Side-Chain Swaps in a Nanobody Designed Against RuvC

Target, the bacterial crossover junction endodeoxyribonuclease RuvC: MIILGIDPGSRTTGYGLVSVQGKNIEHVDNGSISPSHTSLPQRLQYIYDALTKLIQEYRPDVMALEEIFVAHNVRSAMVLGHARGVAMLCAVNARLILEEYSAREVKQAVVGFGTASKLQIQQMTKSLLKLPEIAAVDAADALAVALCHGQSQHLKERIKKAGGA

Starting binder, a 117-residue nanobody: QVQLQESGGGLVQPGGSLRLSCAASGSISEGDTMGWYRQAPGKQREPVAISAADGLAFYAEPVKGRFTISRDNAQNKVYLQMNSLKPEDTAVYYCWLYEFFEFQRSWGQGTQVTVSS

The predicted pose of the binder on its target:
Amino acid sequence: MIILGIDPGSRTTGYGLVSVQGKNIEHVDNGSISPSHTSLPQRLQYIYDALTKLIQEYRPDVMALEEIFVAHNVRSAMVLGHARGVAMLCAVNARLILEEYSAREVKQAVVGFGTASKLQIQQMTKSLLKLPEIAAVDAADALAVALCHGQSQHLKERIKKAGGA
Amino acid sequence: QVQLQESGGGLVQPGGSLRLSCAASGSISEGDTMGWYRQAPGKQREPVAISAADGLAFYAEPVKGRFTISRDNAQNKVYLQMNSLKPEDTAVYYCWLYEFFEFQRSWGQGTQVTVSS
């Protein structure tokens, strides 16, 4: 199973790809999509095209997204929502399973506690995937979401086998 | 399930030092998160120091600069060096392990630390 994690942003969208077979989770690829366009609609189109190409190349089974948390800046949350919506559309058009995780769920899955720092998440992601260096911030966050789903899927498989279905 | 055994607690005067040790019954990998929680009487168990990867650790604000976590994966041990101890550090200290690939959390039985004149 191949999982595509996404860290959406109109200026920079991070992506991370991992493969899962049983307990084994391996790094496939990661990177950033950084459109240079000044216009938001053109940046969103660029992100859509780039994600569609990634999906066509890697043929993931699942897209994993972090849930939006509306903090004190509603306008920043709305801008984030645009890029997130584009990622969701890419997943639906490619018939991917789409899963969402809270920031707390990602932290609890990757590091084991919900108040972990971003740097701890990035370091643990490097360690779990045996990367030679910490990926760029947005790519590392995207890999962390993918790792979170990979663990969630493994747990679901264990429960299903124990249930004898 | 990995079993955890703490040692090194005791009674110490304010300003003193203690070093807690935790031995694990199984192998500990770099992908595992290890650390220490504490629970004072009548309070909830809280994180104190947690090592997610070599070189980086979380420390609760009250202990920053005074406590240092370290781990020895070859010996399956984690340590907490506690310096400049204060009466408010009095608690039962629990070793904690999180195994990402096993989705398992393990707790020690706890060791008492008492800071008193």

Residues are numbered sequentially along each chain, without an antibody numbering scheme. All structures and outcomes here are computed predictions, untested by experiment.

The site is largely helical, with some strand and loop at its edges. The nanobody's CDR2 lies against target Q120, Q123 and M124. Its CDR3 spans target Q108 to F113, reaches L128, L147, Q151 and L155, and extends to K23 and I25. Each variant is built on the best design so far and compared with it.

Variant 1. On a first look, L56A/Y98A/F101L seems to hurt predicted binding badly. No reliable pose emerges, so the new contacts are unknown. The swaps shrink binder L56, which rested on target Q123, and F101, which rested on K23 and I25. They also remove the Y98 ring, which hydrogen-bonded to target Q151 and the backbone of Q108 and A109. The starting design stays.

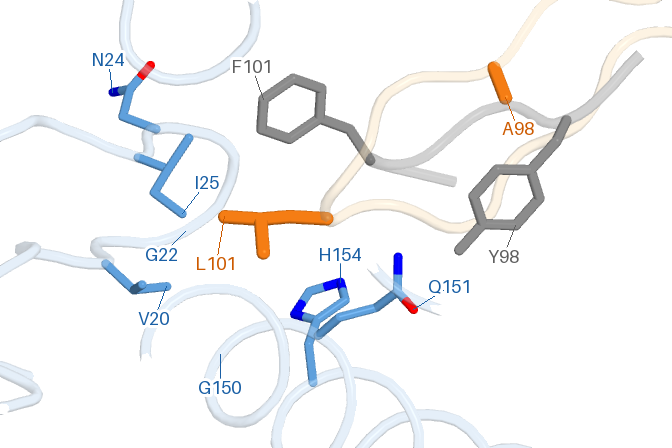
F101L and Y98A with target V20, I25, Q151 and H154, showing old side chains in gray, new ones in orange and target residues in blue. Dashes in these pictures mark polar contacts in a single prediction; the discussion ignores those that don't recur across predictions.

Variant 2. Against the starting design, the F101W variant wins on predicted affinity. In CDR3, tryptophan keeps the phenylalanine's contacts with target K23 and I25, adds V20, Q151 and H154, and hydrogen-bonds to the K23 backbone. The indole probably helps by covering more surface and supplying an NH donor that phenylalanine lacks. F101W is carried forward.

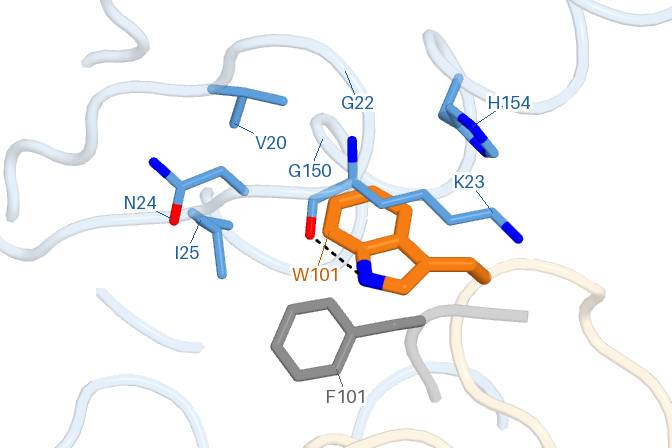
F101W with target V20, K23, I25 and H154.

Variant 3. Relative to the best design so far, D54Y/F100L/R105G is predicted to strongly disfavor complex formation. Binder Y54 reaches target K130 but gives up aspartate's hydrogen bond to S127, and binder E30 loses its salt bridge to K130. The smaller L100 no longer meets target A109, while G105 drops an already faint contact with G112. These losses cannot be weighed separately, and the swaps are discarded.

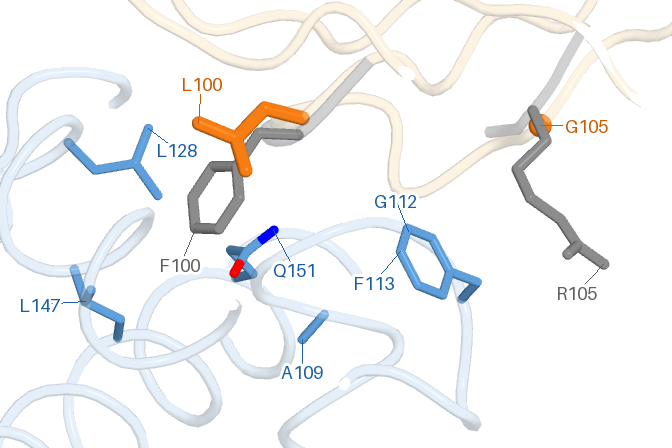
F100L and R105G with target A109, G112, L128 and Q151.

Variant 4. A check of D54N/W96E/F100Y flags predicted affinity as sharply down. The variant has no trustworthy pose and is dropped. Binder E96 puts a charge where an aromatic ring covered target G112 and F113, and Y100 brings a hydroxyl to a position facing A109 and L128. Either could be costly to bury, and N54 may also alter the hydrogen bond to target S127.

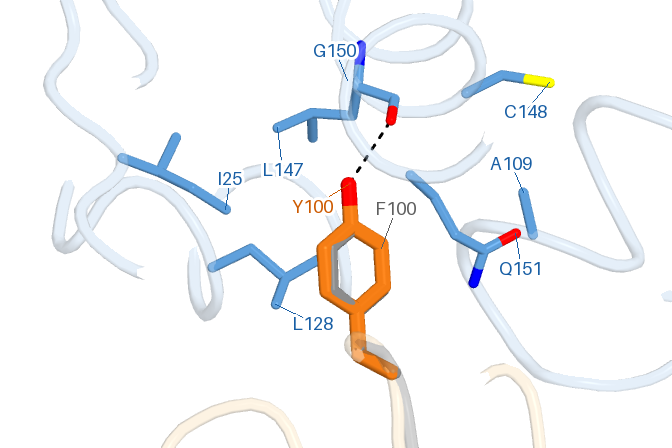
F100Y with target A109, L128, L147 and Q151.

Variant 5. Modelling E30D/Y98W/W101F suggests much poorer binding to the target. Binder D30 preserves the salt bridge to target K130, but W98 only rests against Q108 and G112, making none of tyrosine's hydrogen bonds. Returning binder position 101 to phenylalanine also undoes the earlier gain, forfeiting target V20 and the bond to the K23 backbone. Both aromatic swaps probably contribute, and nothing is kept.

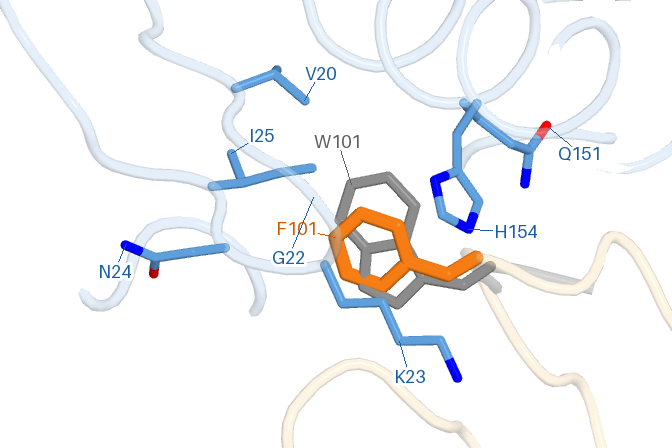
W101F with target V20, K23, I25 and H154.

Variant 6. With T33I/W96D/Y98N, the modelled complex weakens greatly. In CDR1, I33 meets target M124 as threonine did. In CDR3, however, the short, polar D96 and N98 make no lasting contact where two rings lay against the target around G112. The nanobody shifts, and its links to target S127 and K130 break. The F101W design remains the best so far.

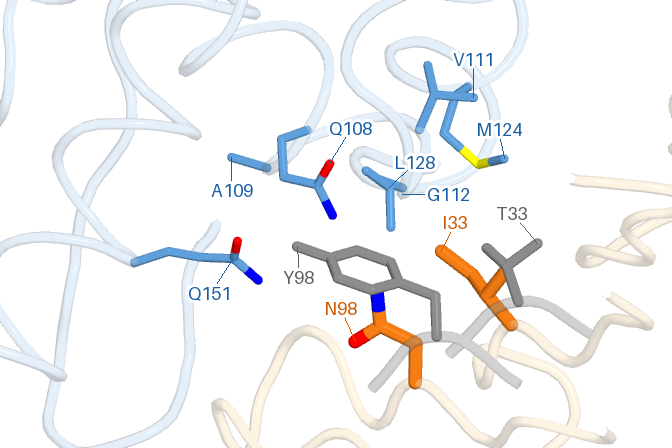
Y98N and T33I with target Q108, A109, G112 and M124.

Variant 7. At first pass, A52L/F58G/Y98N seems to hurt predicted binding severely. Binder L52 adds target Q123 to its M124 contact, but G58 has no side chain to cover Q120 and Q123. N98 retains only G112 from tyrosine's set of partners. New hydrogen bonds from binder T33 and D54 apparently do not compensate, and the variant is set aside.

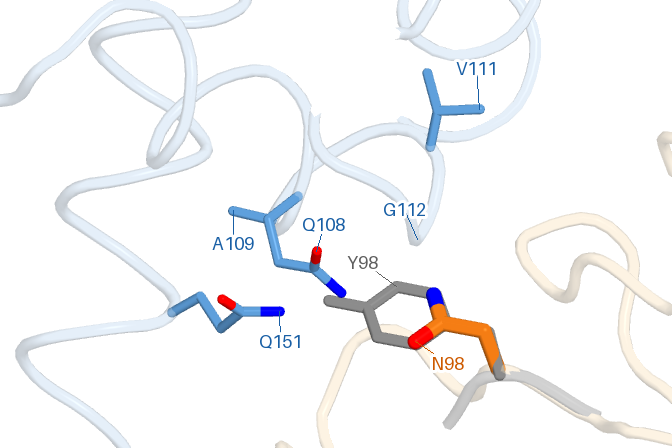
Y98N with target Q108, A109, G112 and Q151.

Variant 8. Against the best design so far, the T33I/F58L/F100W variant wins on predicted affinity. Binder I33 now touches target V111 as well as M124, a good setting for a nonpolar side chain. L58 retains phenylalanine's contacts with target Q120 and Q123. W100 still meets target L128 and Q151, adds L147, and hydrogen-bonds to the A109 backbone, presumably through its indole NH. All three swaps are carried forward, with the credit undivided.

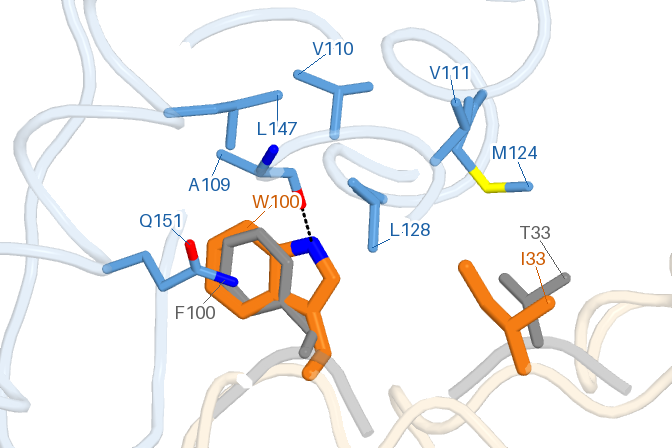
F100W and T33I with target A109, V111, M124, L128 and L147.

Variant 9. Relative to the new best design, Y98S is predicted to strongly disfavor complex formation. Serine has a hydroxyl but lacks tyrosine's ring and reach, and it holds no contact with the target. The bonds to target Q108, A109 and Q151 vanish, the pose shifts, and even binder E30 and D54 lose their bonds to K130 and S127. This single swap suggests that Y98 positions the whole nanobody, and the tyrosine stays.

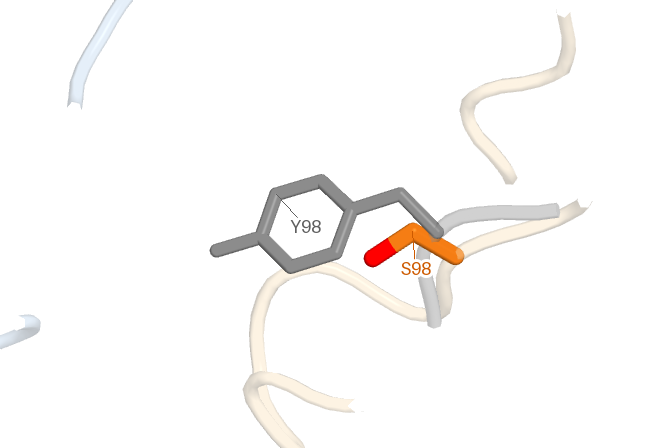
Y98S, with the old binder laid onto the new pose and no target residue near enough to draw.

Variant 10. For W96N/W101N/F103S, predicted affinity is flagged as steeply down. Three CDR3 rings become small polar groups. N96 leaves target G112, and N101 only grazes the patch around K23 and H154. Binder S103 forms hydrogen bonds with target Q151 and R158, but such bonds compete with water and probably cannot replace so much aromatic packing. The swaps are not kept.

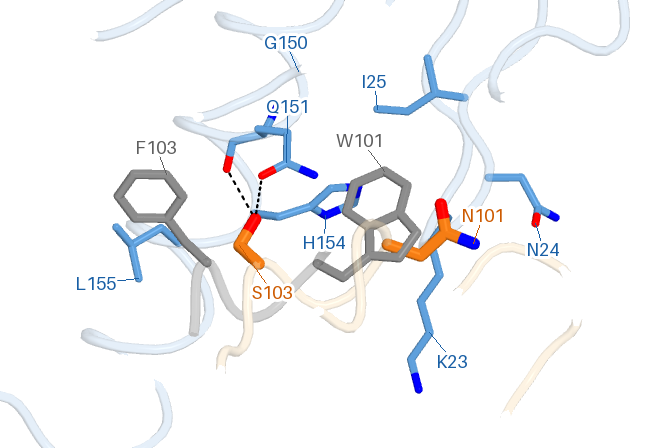
W101N and F103S with target K23, I25, Q151 and H154.

Variant 11. Modelling R105Q suggests essentially unchanged binding. Arginine's hydrogen bond to the target G112 backbone gives way to glancing contacts with Q108 and G112. Neither that bond nor the positive charge at this CDR3 position appears to matter much. The best design so far stays as it is.

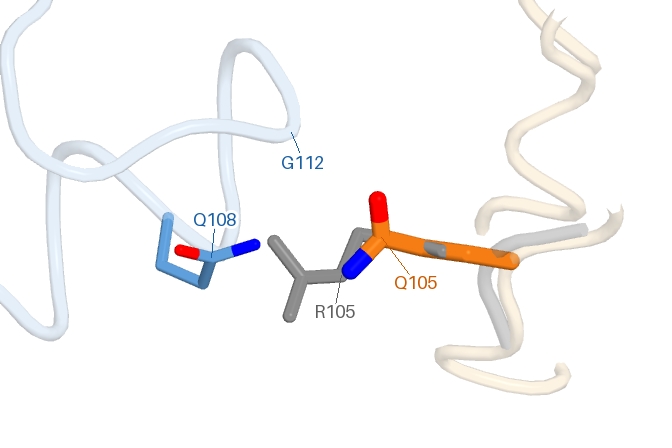
R105Q with target Q108 and G112.

Variant 12. With D54N/L56V/Y98K, the predicted complex becomes far weaker. No dependable pose is found. Binder N54 removes a charge beside target S127, and V56 shortens a side chain that spanned Q123, M124 and S127. K98 offers a flexible, charged chain in place of a flat ring, and given variant 9, losing the tyrosine could be explanation enough. The variant is dropped.

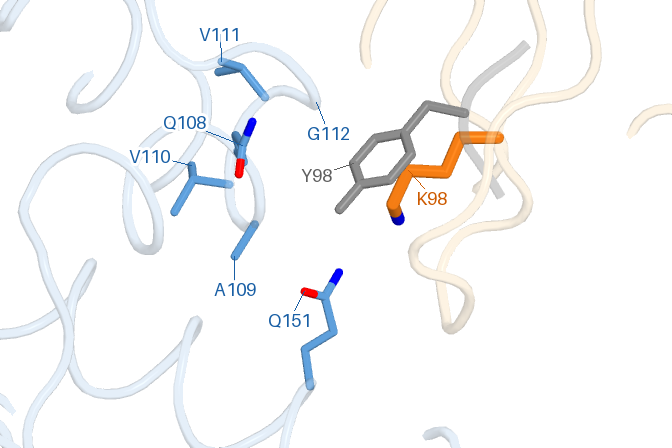
Y98K laid onto the earlier design's pose, with target Q108, A109, G112 and Q151.

Variant 13. On a first look, S29G/G31L/R105Q seems to help predicted binding. In CDR1, L31 settles against target L128, which glycine only brushed, while position 29 makes no lasting contact before or after. Binder F103 also regains a contact with target L155. Since R105Q alone was neutral, the new leucine pairing is a plausible source of the gain, although an effect of G29 on the loop cannot be excluded. All three swaps are carried forward.

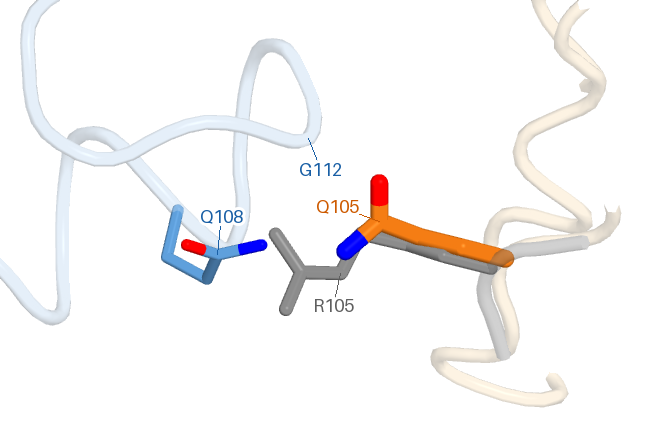
R105Q with target Q108 and G112.

Variant 14. Against the best design so far, the L31W/W100F/W101S variant loses heavily on predicted affinity. The pose is too uncertain to read. The swaps remove both binder indoles that hydrogen-bonded to the target backbone, at A109 and K23, and serine cannot cover the surface that W101 did. Binder W31 may also be too bulky beside target L128. None is kept.

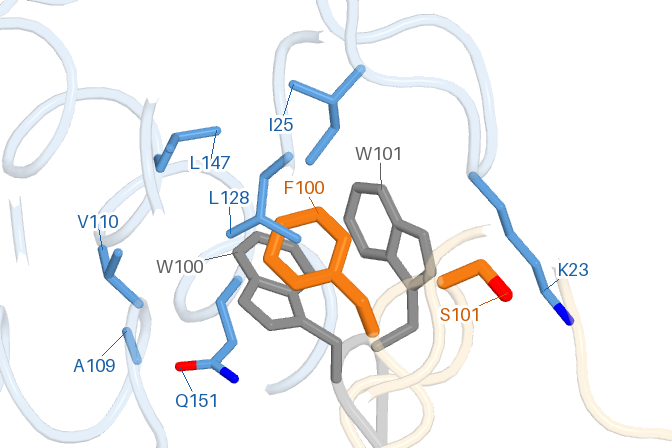
W101S and W100F with target K23, I25, A109, L128 and L147.

Variant 15. Relative to the best design so far, I33F/A52V/F103Y is predicted to strongly disfavor complex formation. Binder F33 touches more of the target, adding V110 and L128, and V52 still meets M124. Meanwhile binder Y103 loses target L155, Y98 loses V111 and W101 loses V20. These modest changes do not fully explain so large a drop, though crowding near target M124 is possible. The variant is discarded.

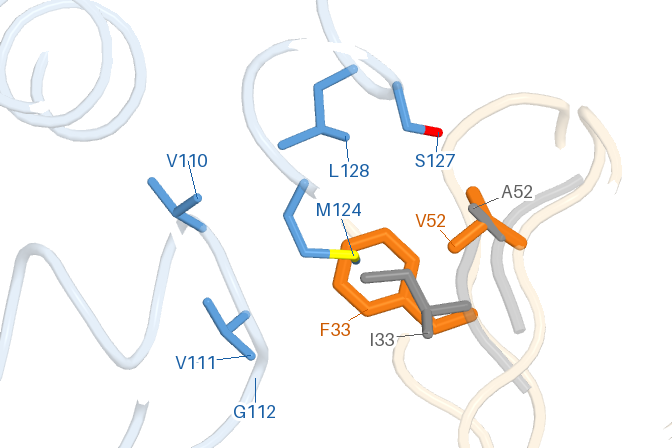
I33F and A52V with target V110, V111, M124 and L128.

Variant 16. A check of L56S/L58V/Y59T marks predicted affinity as far down. In CDR2, S56 trades leucine's packing across target Q123, M124 and S127 for a hydrogen bond to S127. V58 still reaches target Q120 and Q123, while T59 loses a marginal contact with Q120. Thinner nonpolar cover on this helix is a likely cause, though no swap is isolated. The best design is unchanged.

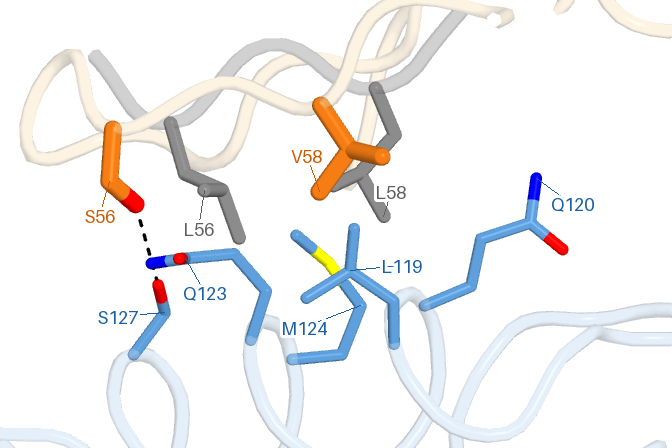
L56S and L58V with target Q120, Q123, M124 and S127.

The best design overall is variant 13, which differs from the start by S29G/G31L/T33I/F58L/F100W/F101W/R105Q. It is predicted to bind far better than the starting nanobody, with a confidently modelled interface.

Final binder: QVQLQESGGGLVQPGGSLRLSCAASGSIGELDIMGWYRQAPGKQREPVAISAADGLALYAEPVKGRFTISRDNAQNKVYLQMNSLKPEDTAVYYCWLYEWWEFQQSWGQGTQVTVSS

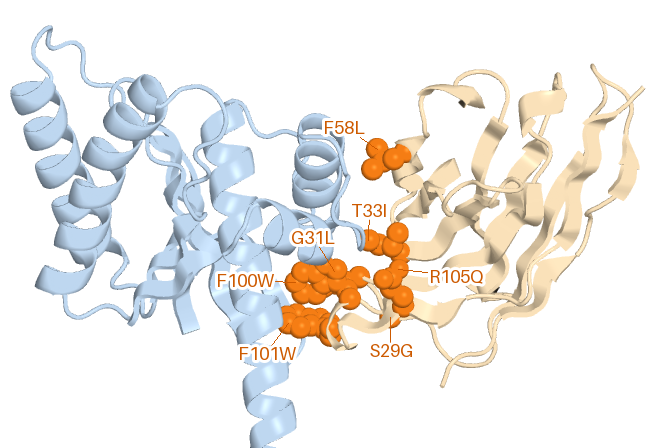
The whole final complex, with the target in pale blue, the binder in pale orange and side chains that differ from the start as orange spheres.

The predictions favor an aromatic CDR3 whose rings both pack and donate hydrogen bonds to the target backbone. The clearest evidence is for binder Y98, facing target Q108, A109 and Q151, and W101, covering V20, K23, I25 and H154. Evidence from combined swaps also favors binder W100 against target A109, L128 and L147, W96 over G112, and F103 beside Q151 and L155.

Around this core, the predictions favor medium-sized aliphatic side chains: binder L31 on target L128, I33 on V111 and M124, and L56 and L58 along the helix from Q120 to S127, with a small A52 beside M124. The best design also retains polar links from binder E30 to target K130, D54 to S127 and E102 to K23, although their individual worth is untested. Binder position 105 accepts arginine or glutamine.

Above all, the predictions argue against replacing Y98, since every variant that does so fares far worse, even one with tryptophan. They also discourage small polar or charged residues in place of the CDR3 rings and trimming of the CDR2 leucines. Added bulk near target M124 calls for caution, because touching more residues does not by itself improve predicted binding.